Mutating a nanobody against a DNA-binding transcriptional regulator

The target is a DNA-binding transcriptional regulator from Robiginitomaculaceae, or possibly one domain of it: MTDISLNELCDALSRIDETEAMRSVLIDLCTPAELRVLSERWRVAQMLAEGEKSYREISAETGVSTTTIGRVSRFLKDEPHGGYRLLLDARALETKI

The starting nanobody is: QVQLVETGGGLVQAGGSLRLSCVASGGSVSDYNMGWFRQAPGKERDFVAGILKAYGLIYYQDSVKGRFTISRDNAKNTVYLQMNSLKPEDTAVYYCKALRLDEKNLPDIEVVWGRGTLVTVSS

This is the structural model for those sequences.
């Protein structure tokens, strides 16, 4: 996948600002298995940010492998992209705590 | 730790405008996700607007979208809330919030609130 191809997809997606519209787009773009993996990764990122549970506990609760949890953790903590951080910051900012 | 002081509240007629300021000290606003909340009498504190550190992404509560504008001036270490077309239901104490996640030591979160500034919108 080239940078141009990804940029065009990102441009299209960034125009969607409603949950149900985004759901429709993701259902069309993804297989059911891909949707499940994306949803699982996002849930794992949130659980890791809460800091209450071990990888084993997260795996037991979600059914996600500890290998996948480790990858999510690496992207949250070590990799330079900042995508999970962006979503977690937005979620945390909106809370009243 | 950063400290936040809100100013600019007051009494204003419906349809009027106010600009709130949140001045930070002991830290830079550019290092934080910044937001405005409000608490009406007898209600819980509710999100109003936010501006993220990353990309400067801006979010608004639906009821204020198009009427309120959040902005950040890093040189003055200040976050603003420009409030236009004010309505009586906007009456509340407005609070500034600073938030920073510590990626390396999750779930360590630095959250700081200002003391608040009262906005009263009369009919």
């Amino acid at each position: 996948m080239t940078d141009i191809s990804l940029n065009e997809l990102c441009d299209a997606l960034s125009r969607i600002d409603e949950t149900e519209a985004m759901r429709s787009v993701l259902i069309d773009l993804c297989t059911p298995a891909e949707l499940r993996v994306l949803s699982e990764r996002w849930r794992v990122a949130q659980m890791l940010a809460e800091g209450e549970k071990s990888y084993r506990e997260i795996s037991a609760e979600t059914g996600v492998s500890t290998t996948t949890i480790g990858r999510v953790s690496r992207f949250l903590k070590d990799e330079p992209h900042g995508g999970y951080r962006l979503l977690l910051d937005a979620r945390a900012l909106e809370t009243k705590i | 730790q950063v400290q936040l002081v809100e100013t600019g509240g007051g009494l204003v007629q419906a349809g009027g405008s106010l600009r709130l300021s949140c001045v930070a000290s002991g830290g830079s606003v550019s290092d934080y996700n910044m937001g405005w909340f409000r608490q009406a009498p007898g209600k819980e504190r509710d999100f109003v607007a936010g501006i993220l550190k990353a990309y400067g992404l801006i979010y608004y509560q639906d009821s204020v979208k198009g009427r309120f504008t959040i902005s950040r001036d890093n040189a003055k270490n200040t976050v603003y809330l420009q409030m236009n077309s004010l309505k009586p239901e906007d009456t509340a104490v407005y609070y500034c919030k600073a938030l920073r996640l510590d990626e390396k030591n999750l779930p360590d979160i630095e959250v700081v609130w200002g003391r608040g500034t009262l906005v009263t919108v009369s009919s």

The site lies mainly on the target's C-terminal helix, from Arg85 to Glu94, and its tail, Thr95 to Ile97, with nearby patches around Ala49 and Leu76. The nanobody meets it with its framework and all three binding loops, CDR1 to CDR3. Numbering runs sequentially along each chain, without an antibody scheme.

All structures and outcomes here come from computation, and no affinity has been measured. Each mutant is compared with the baseline, the best design so far, and mutations are always in the nanobody.

1. Problem: What does V111F do in CDR3? Solution: It is expected to hurt. Val111 only grazes target Ile97, while phenylalanine packs against it, and nanobody Asp46 gains a salt bridge to target Lys96. These added contacts don't explain the setback, though the ring may be too bulky here.

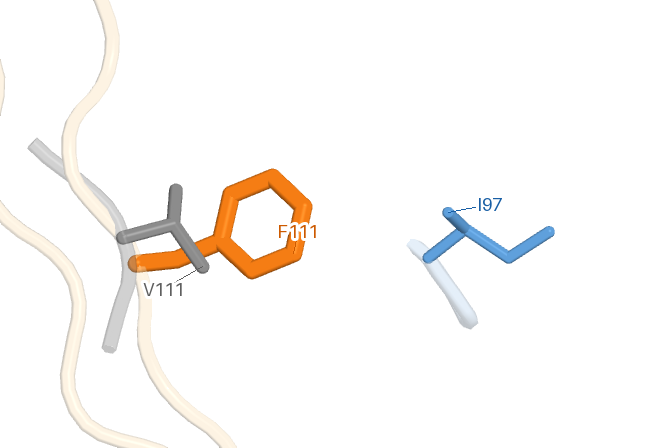
V111F beside target Ile97, with the old side chain gray, the new one orange and target residues blue. Each close-up shows one of several predicted models, with close polar atoms joined by dashes; the discussion ignores those that don't recur across predictions.

2. Problem: How does K97W, in CDR3, fare? Solution: This is expected to hurt badly. Lys97 hydrogen-bonds to the backbone of target Ala92, Leu93, Thr95 and Ile97, and the mutant has no reliable binding pose. A lysine's positive tip suits the exposed carbonyls at a helix end, an arrangement tryptophan probably cannot reproduce.

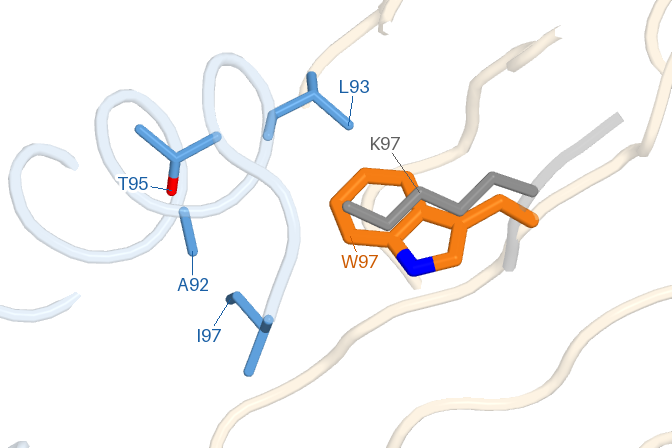
K97W with target Ala92, Leu93, Thr95 and Ile97.

3. Problem: What about L57P+L106P, in CDR2 and CDR3? Solution: The pair is expected to hurt severely. Leu57 packs against target Leu86, and Leu106 against target Leu76 and Lys77, but the mutant cannot be placed with confidence. Proline restricts the backbone and could distort a loop, though this mutant cannot show which mutation is responsible.

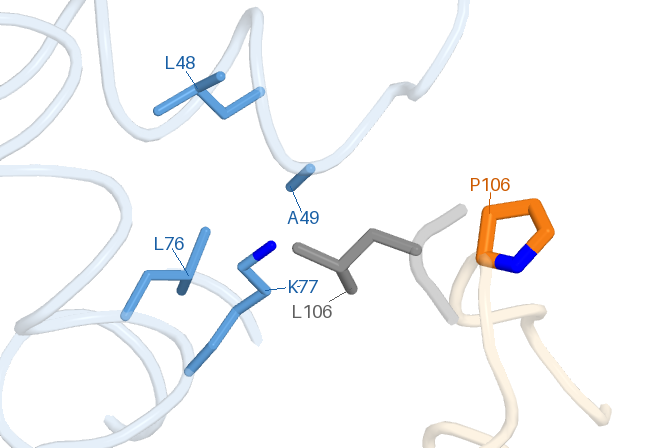
L106P with target Leu48, Ala49, Leu76 and Lys77.

4. Problem: What happens with A54R in CDR2? Solution: Little change is expected. Ala54 hardly reaches target Leu86, whereas arginine hydrogen-bonds to the backbone of target Gly82. Meanwhile nanobody Lys97 loses its bond to target Ile97, which may offset the gain. The starting design remains the baseline.

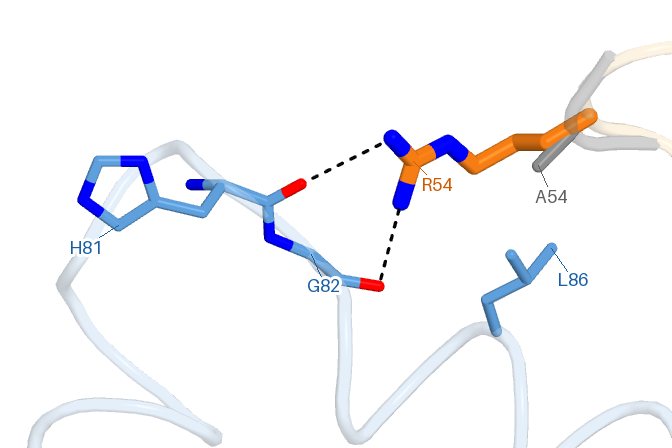
A54R with target His81, Gly82 and Leu86.

5. Problem: What does P107A do in CDR3? Solution: It is expected to help, and becomes the baseline. Pro107 rests on target Glu50 and Gly51, while Ala107 makes a backbone-to-backbone hydrogen bond with target Ala49. Alanine has the backbone NH that proline lacks, which plausibly explains the gain. Nanobody Tyr59 also picks up hydrogen bonds to target Ala90 and Glu94, while Leu52 loses contact with target Asp89.

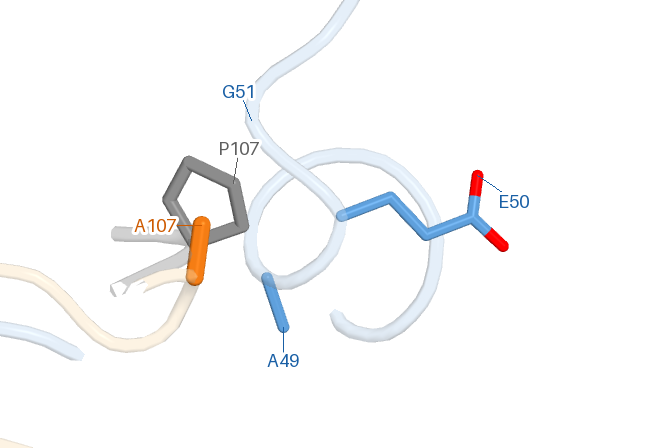
P107A with target Ala49, Glu50 and Gly51.

6. Problem: How does M34V+G35R, in CDR1, turn out? Solution: Together they are expected to hurt greatly. Both original residues only brush target Leu93, yet no dependable pose emerges for the mutant. Position 34 usually faces the nanobody's core, and arginine needs far more room than glycine, so either could upset the local structure.

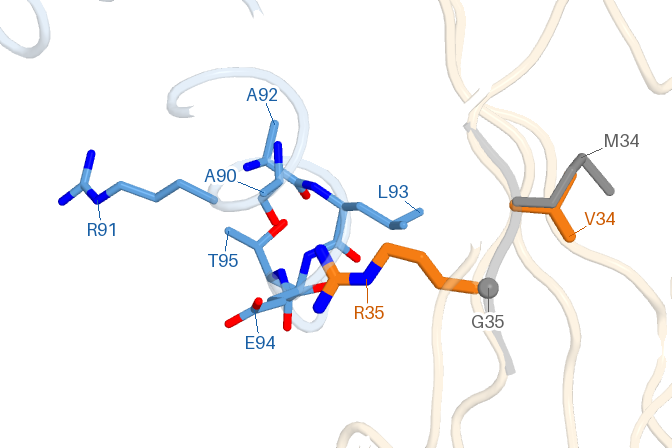
M34V+G35R laid onto the baseline's pose, with target Ala90 through Thr95.

7. Problem: What follows from N33K+A107H, in CDR1 and CDR3? Solution: Expect this to hurt a great deal. Asn33 hydrogen-bonds to target Asp89 and packs against it and Leu93, while Ala107 bonds to the backbone of target Ala49. The mutant's placement is uncertain. Both replacements are larger and may crowd the interface, but their effects cannot be separated.

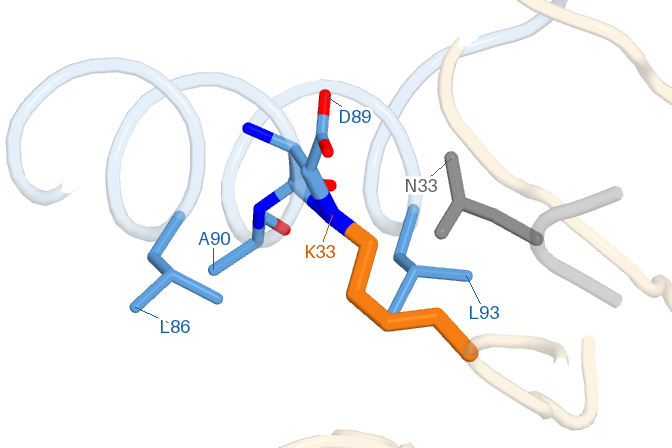
N33K with target Leu86, Asp89, Ala90 and Leu93.

8. Problem: What about A54I+E103K, in CDR2 and CDR3? Solution: The combination is expected to hurt sharply. Both original residues make only marginal contact. Ile54 now packs on target Arg85 and Leu86, and Lys103 forms a salt bridge with target Glu79. However, nanobody Glu44, Leu101 and Leu106 lose packing against target Lys96, Asp89 and Arg85, respectively. The new contacts may come at the cost of the wider fit, with neither mutation singled out.

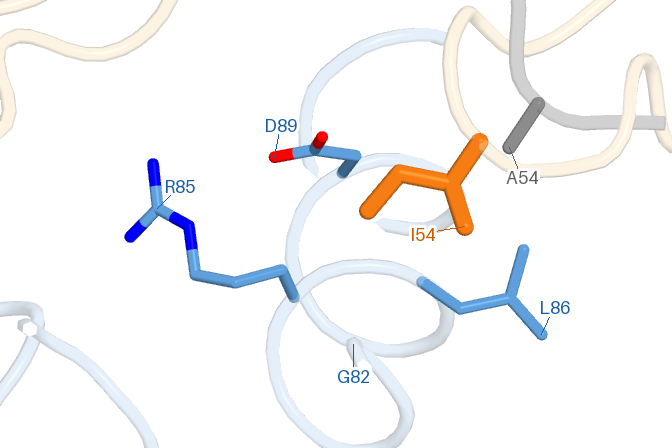
A54I with target Gly82, Arg85, Leu86 and Asp89.

9. Problem: How does L106V fare in CDR3? Solution: It is expected to make little difference. Valine keeps leucine's packing on target Ala49, Leu76 and Arg85, so a smaller nonpolar side chain seems sufficient. Nanobody Tyr59 loses its recently gained hydrogen bonds, suggesting they matter little.

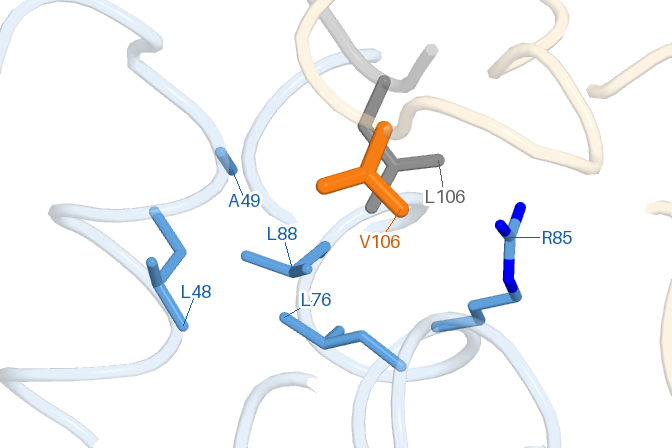
L106V with target Leu48, Ala49, Leu76, Arg85 and Leu88.

10. Problem: What does L101R do in CDR3? Solution: This is expected to help, and joins P107A in the baseline. Leu101 packs on target Leu88 and Asp89, with a backbone hydrogen bond to target Arg85. Arginine forms a salt bridge with Asp89 and hydrogen-bonds to the backbone of Leu88, so its positive charge probably suits this acidic spot better. Nanobody Phe37 and Lys97 also gain packing on target Leu93.

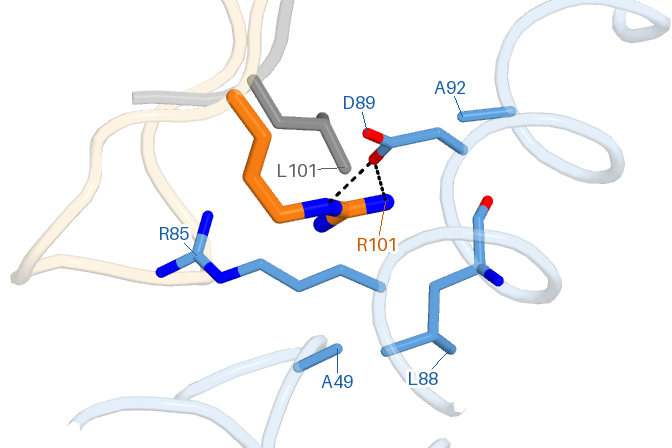
L101R with target Ala49, Arg85, Leu88, Asp89 and Ala92.

11. Problem: How does A54R behave on this baseline? Solution: The predicted effect is again negligible. Arginine trades alanine's faint contact with target Leu86 for hydrogen bonds to the backbone of target Pro80 and His81. Nanobody Lys65 loses a salt bridge to target Asp17, so gains and losses may cancel.

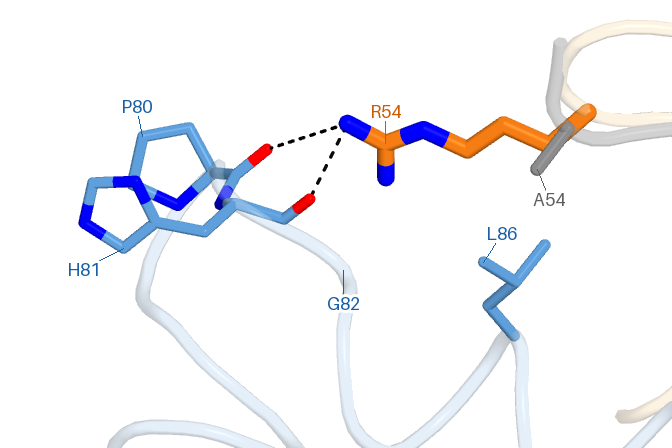
A54R with target Pro80, His81, Gly82 and Leu86.

12. Problem: What happens with L99M in CDR3? Solution: It is expected neither to help nor to hurt. Methionine, also nonpolar, keeps leucine's packing on target Ala92 and Leu93 and reaches Asp89 too. Nanobody Asn33 loses its hydrogen bond to that aspartate, perhaps making an even trade.

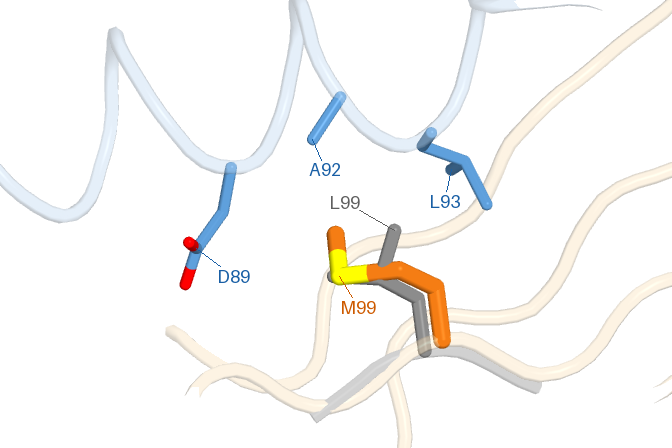
L99M with target Asp89, Ala92 and Leu93.

13. Problem: What about V111T in CDR3? Solution: Predicted binding stays about the same. Threonine resembles valine in size and likewise only skims target Ile97. Nanobody Tyr59 regains a hydrogen bond to target Glu94, without evident benefit.

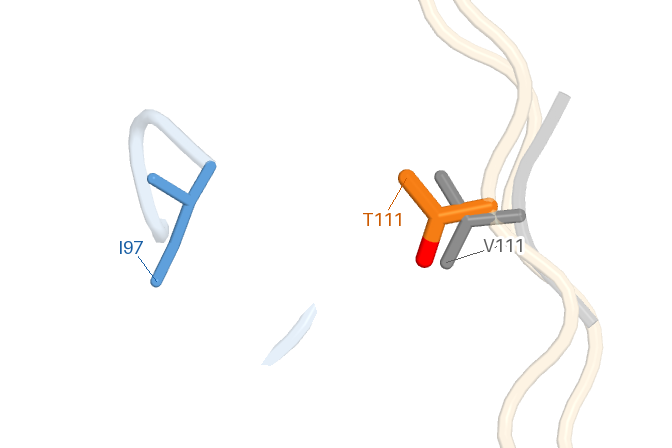
V111T beside target Ile97.

14. Problem: What does A54R+V111T do? Solution: The pair is expected to leave things much as they are. Arg54 bonds to the backbone of target His81 and packs on Gly82 and Leu86, while Thr111 stays at the edge of target Ile97. Nanobody Tyr55 adds packing on target Leu86, but the extra contacts bring no clear advantage.

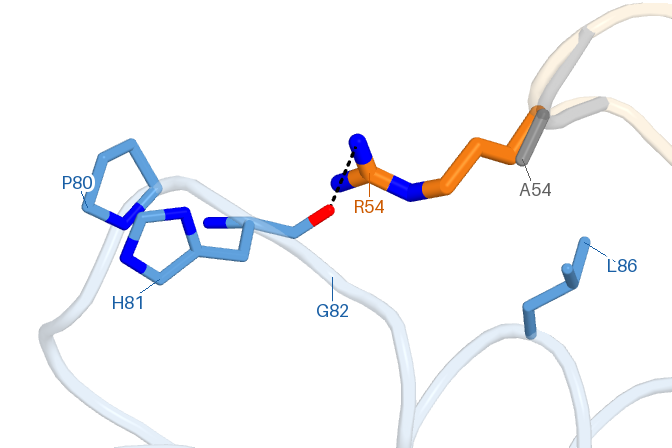
A54R with target Pro80, His81, Gly82 and Leu86.

15. Problem: How does E103V fare in CDR3? Solution: No real change is expected. Glutamate and valine both hydrogen-bond to target Arg85 through their own backbone, which probably explains why the negative charge is dispensable.

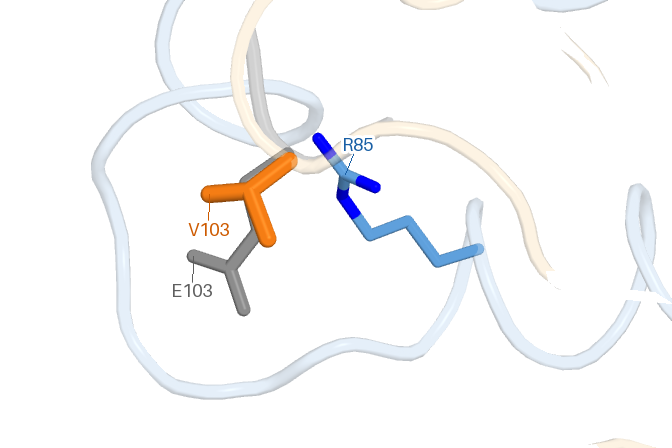
E103V beside target Arg85.

16. Problem: What follows from R101G in CDR3? Solution: The mutation is expected to hurt. Arginine's salt bridge to target Asp89 and hydrogen bond to target Leu88 disappear, and glycine makes no lasting contact. With leucine also faring worse than arginine, this supports a role for the long, charged side chain.

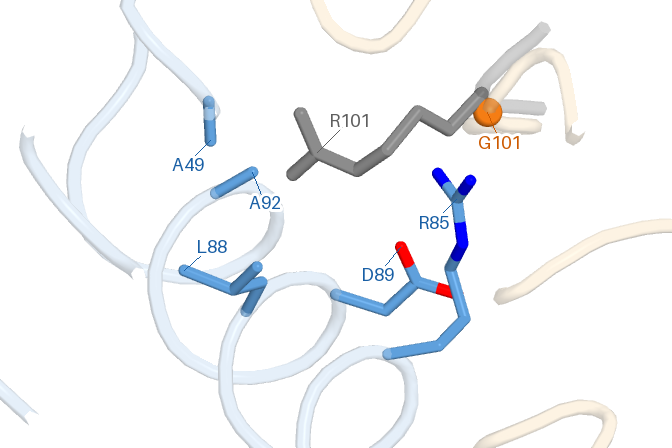
R101G with target Ala49, Arg85, Leu88, Asp89 and Ala92.

17. Problem: What does V111A do in CDR3? Solution: Expect much the same binding. Alanine, like valine, scarcely meets target Ile97. Small side chains appear interchangeable here, which fits the idea that phenylalanine is too large.

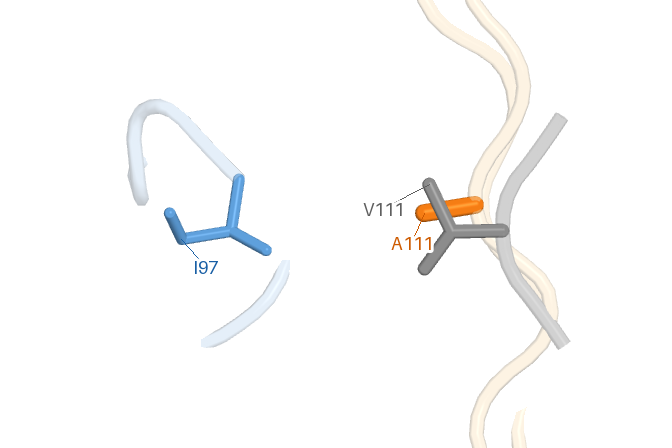
V111A beside target Ile97.

18. Problem: How does A54R+L106P turn out? Solution: It is expected to help, and both mutations enter the baseline. Arg54 bonds to the backbone of target His81, and nanobody Tyr55 gains packing on target Leu86. Pro106 keeps leucine's contacts with target Leu76 and Lys77 but gives up Ala49. Since A54R alone is neutral on the same baseline, the gain likely comes from proline, perhaps stiffening CDR3, or from the pairing. This also makes L57P the likelier culprit in mutant 3, although that baseline differs.

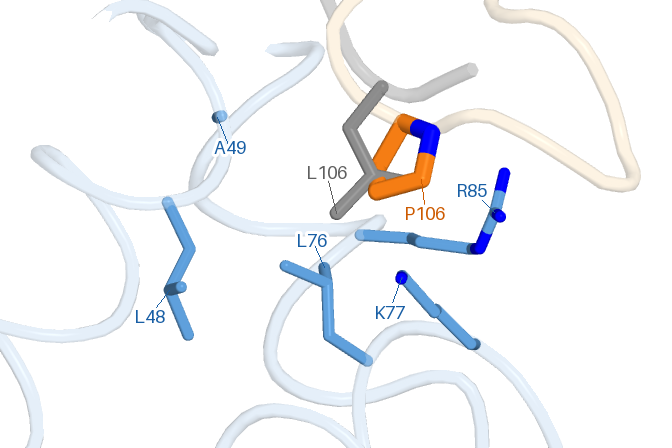
L106P with target Leu48, Ala49, Leu76, Lys77 and Arg85.

19. Problem: What happens with I51V+Y55T in CDR2? Solution: These are expected to hurt. Position 51 stays marginal to target Leu93, and threonine, like tyrosine, packs on target Leu86. Nanobody Arg54 loses its bond to target His81, though it now touches Gly82. The smaller side chains may support the loop less well, but neither mutation is tested alone.

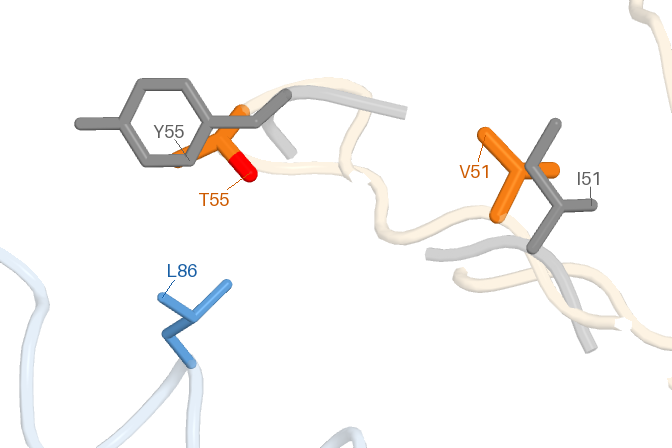
I51V+Y55T with target Leu86.

The best design is mutant 18, carrying A54R+L101R+L106P+P107A. It has a confidently modelled interface and is predicted to bind far better than the start: QVQLVETGGGLVQAGGSLRLSCVASGGSVSDYNMGWFRQAPGKERDFVAGILKRYGLIYYQDSVKGRFTISRDNAKNTVYLQMNSLKPEDTAVYYCKALRRDEKNPADIEVVWGRGTLVTVSS

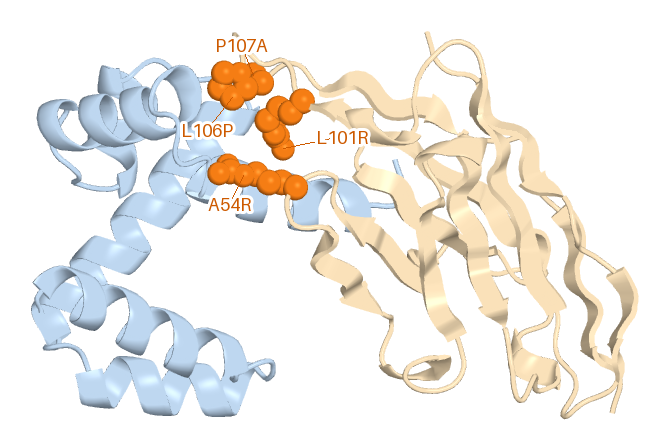
The final complex, with the target pale blue, the nanobody pale orange and side chains that differ from the start as orange spheres.

So what does this target want? The predictions favor positive side chains along its last helix: nanobody Lys97 at the backbone of the helix end, and Arg101 beside target Asp89, which nanobody Asn33 also hydrogen-bonds. In CDR3 they favor alanine over proline at 107, and proline at 106 when paired with Arg54.

Nonpolar and aromatic side chains carry the rest of the modelled interface. Nanobody Leu52, Tyr55, Leu57 and Tyr59 cover target Leu86 and Ala90, and leucine or methionine at 99 covers target Ala92 and Leu93. Framework Phe37, Phe47 and Trp113 hold the target's end, with Glu44 pairing with target Lys96, although these framework positions are never varied.

Position 103 accepts valine, and 111 tolerates small residues. The predictions argue against tryptophan at 97, glycine at 101 and phenylalanine at 111. They also disfavor L57P+L106P, M34V+G35R, N33K+A107H, A54I+E103K and I51V+Y55T, with the blame within each pair unsettled.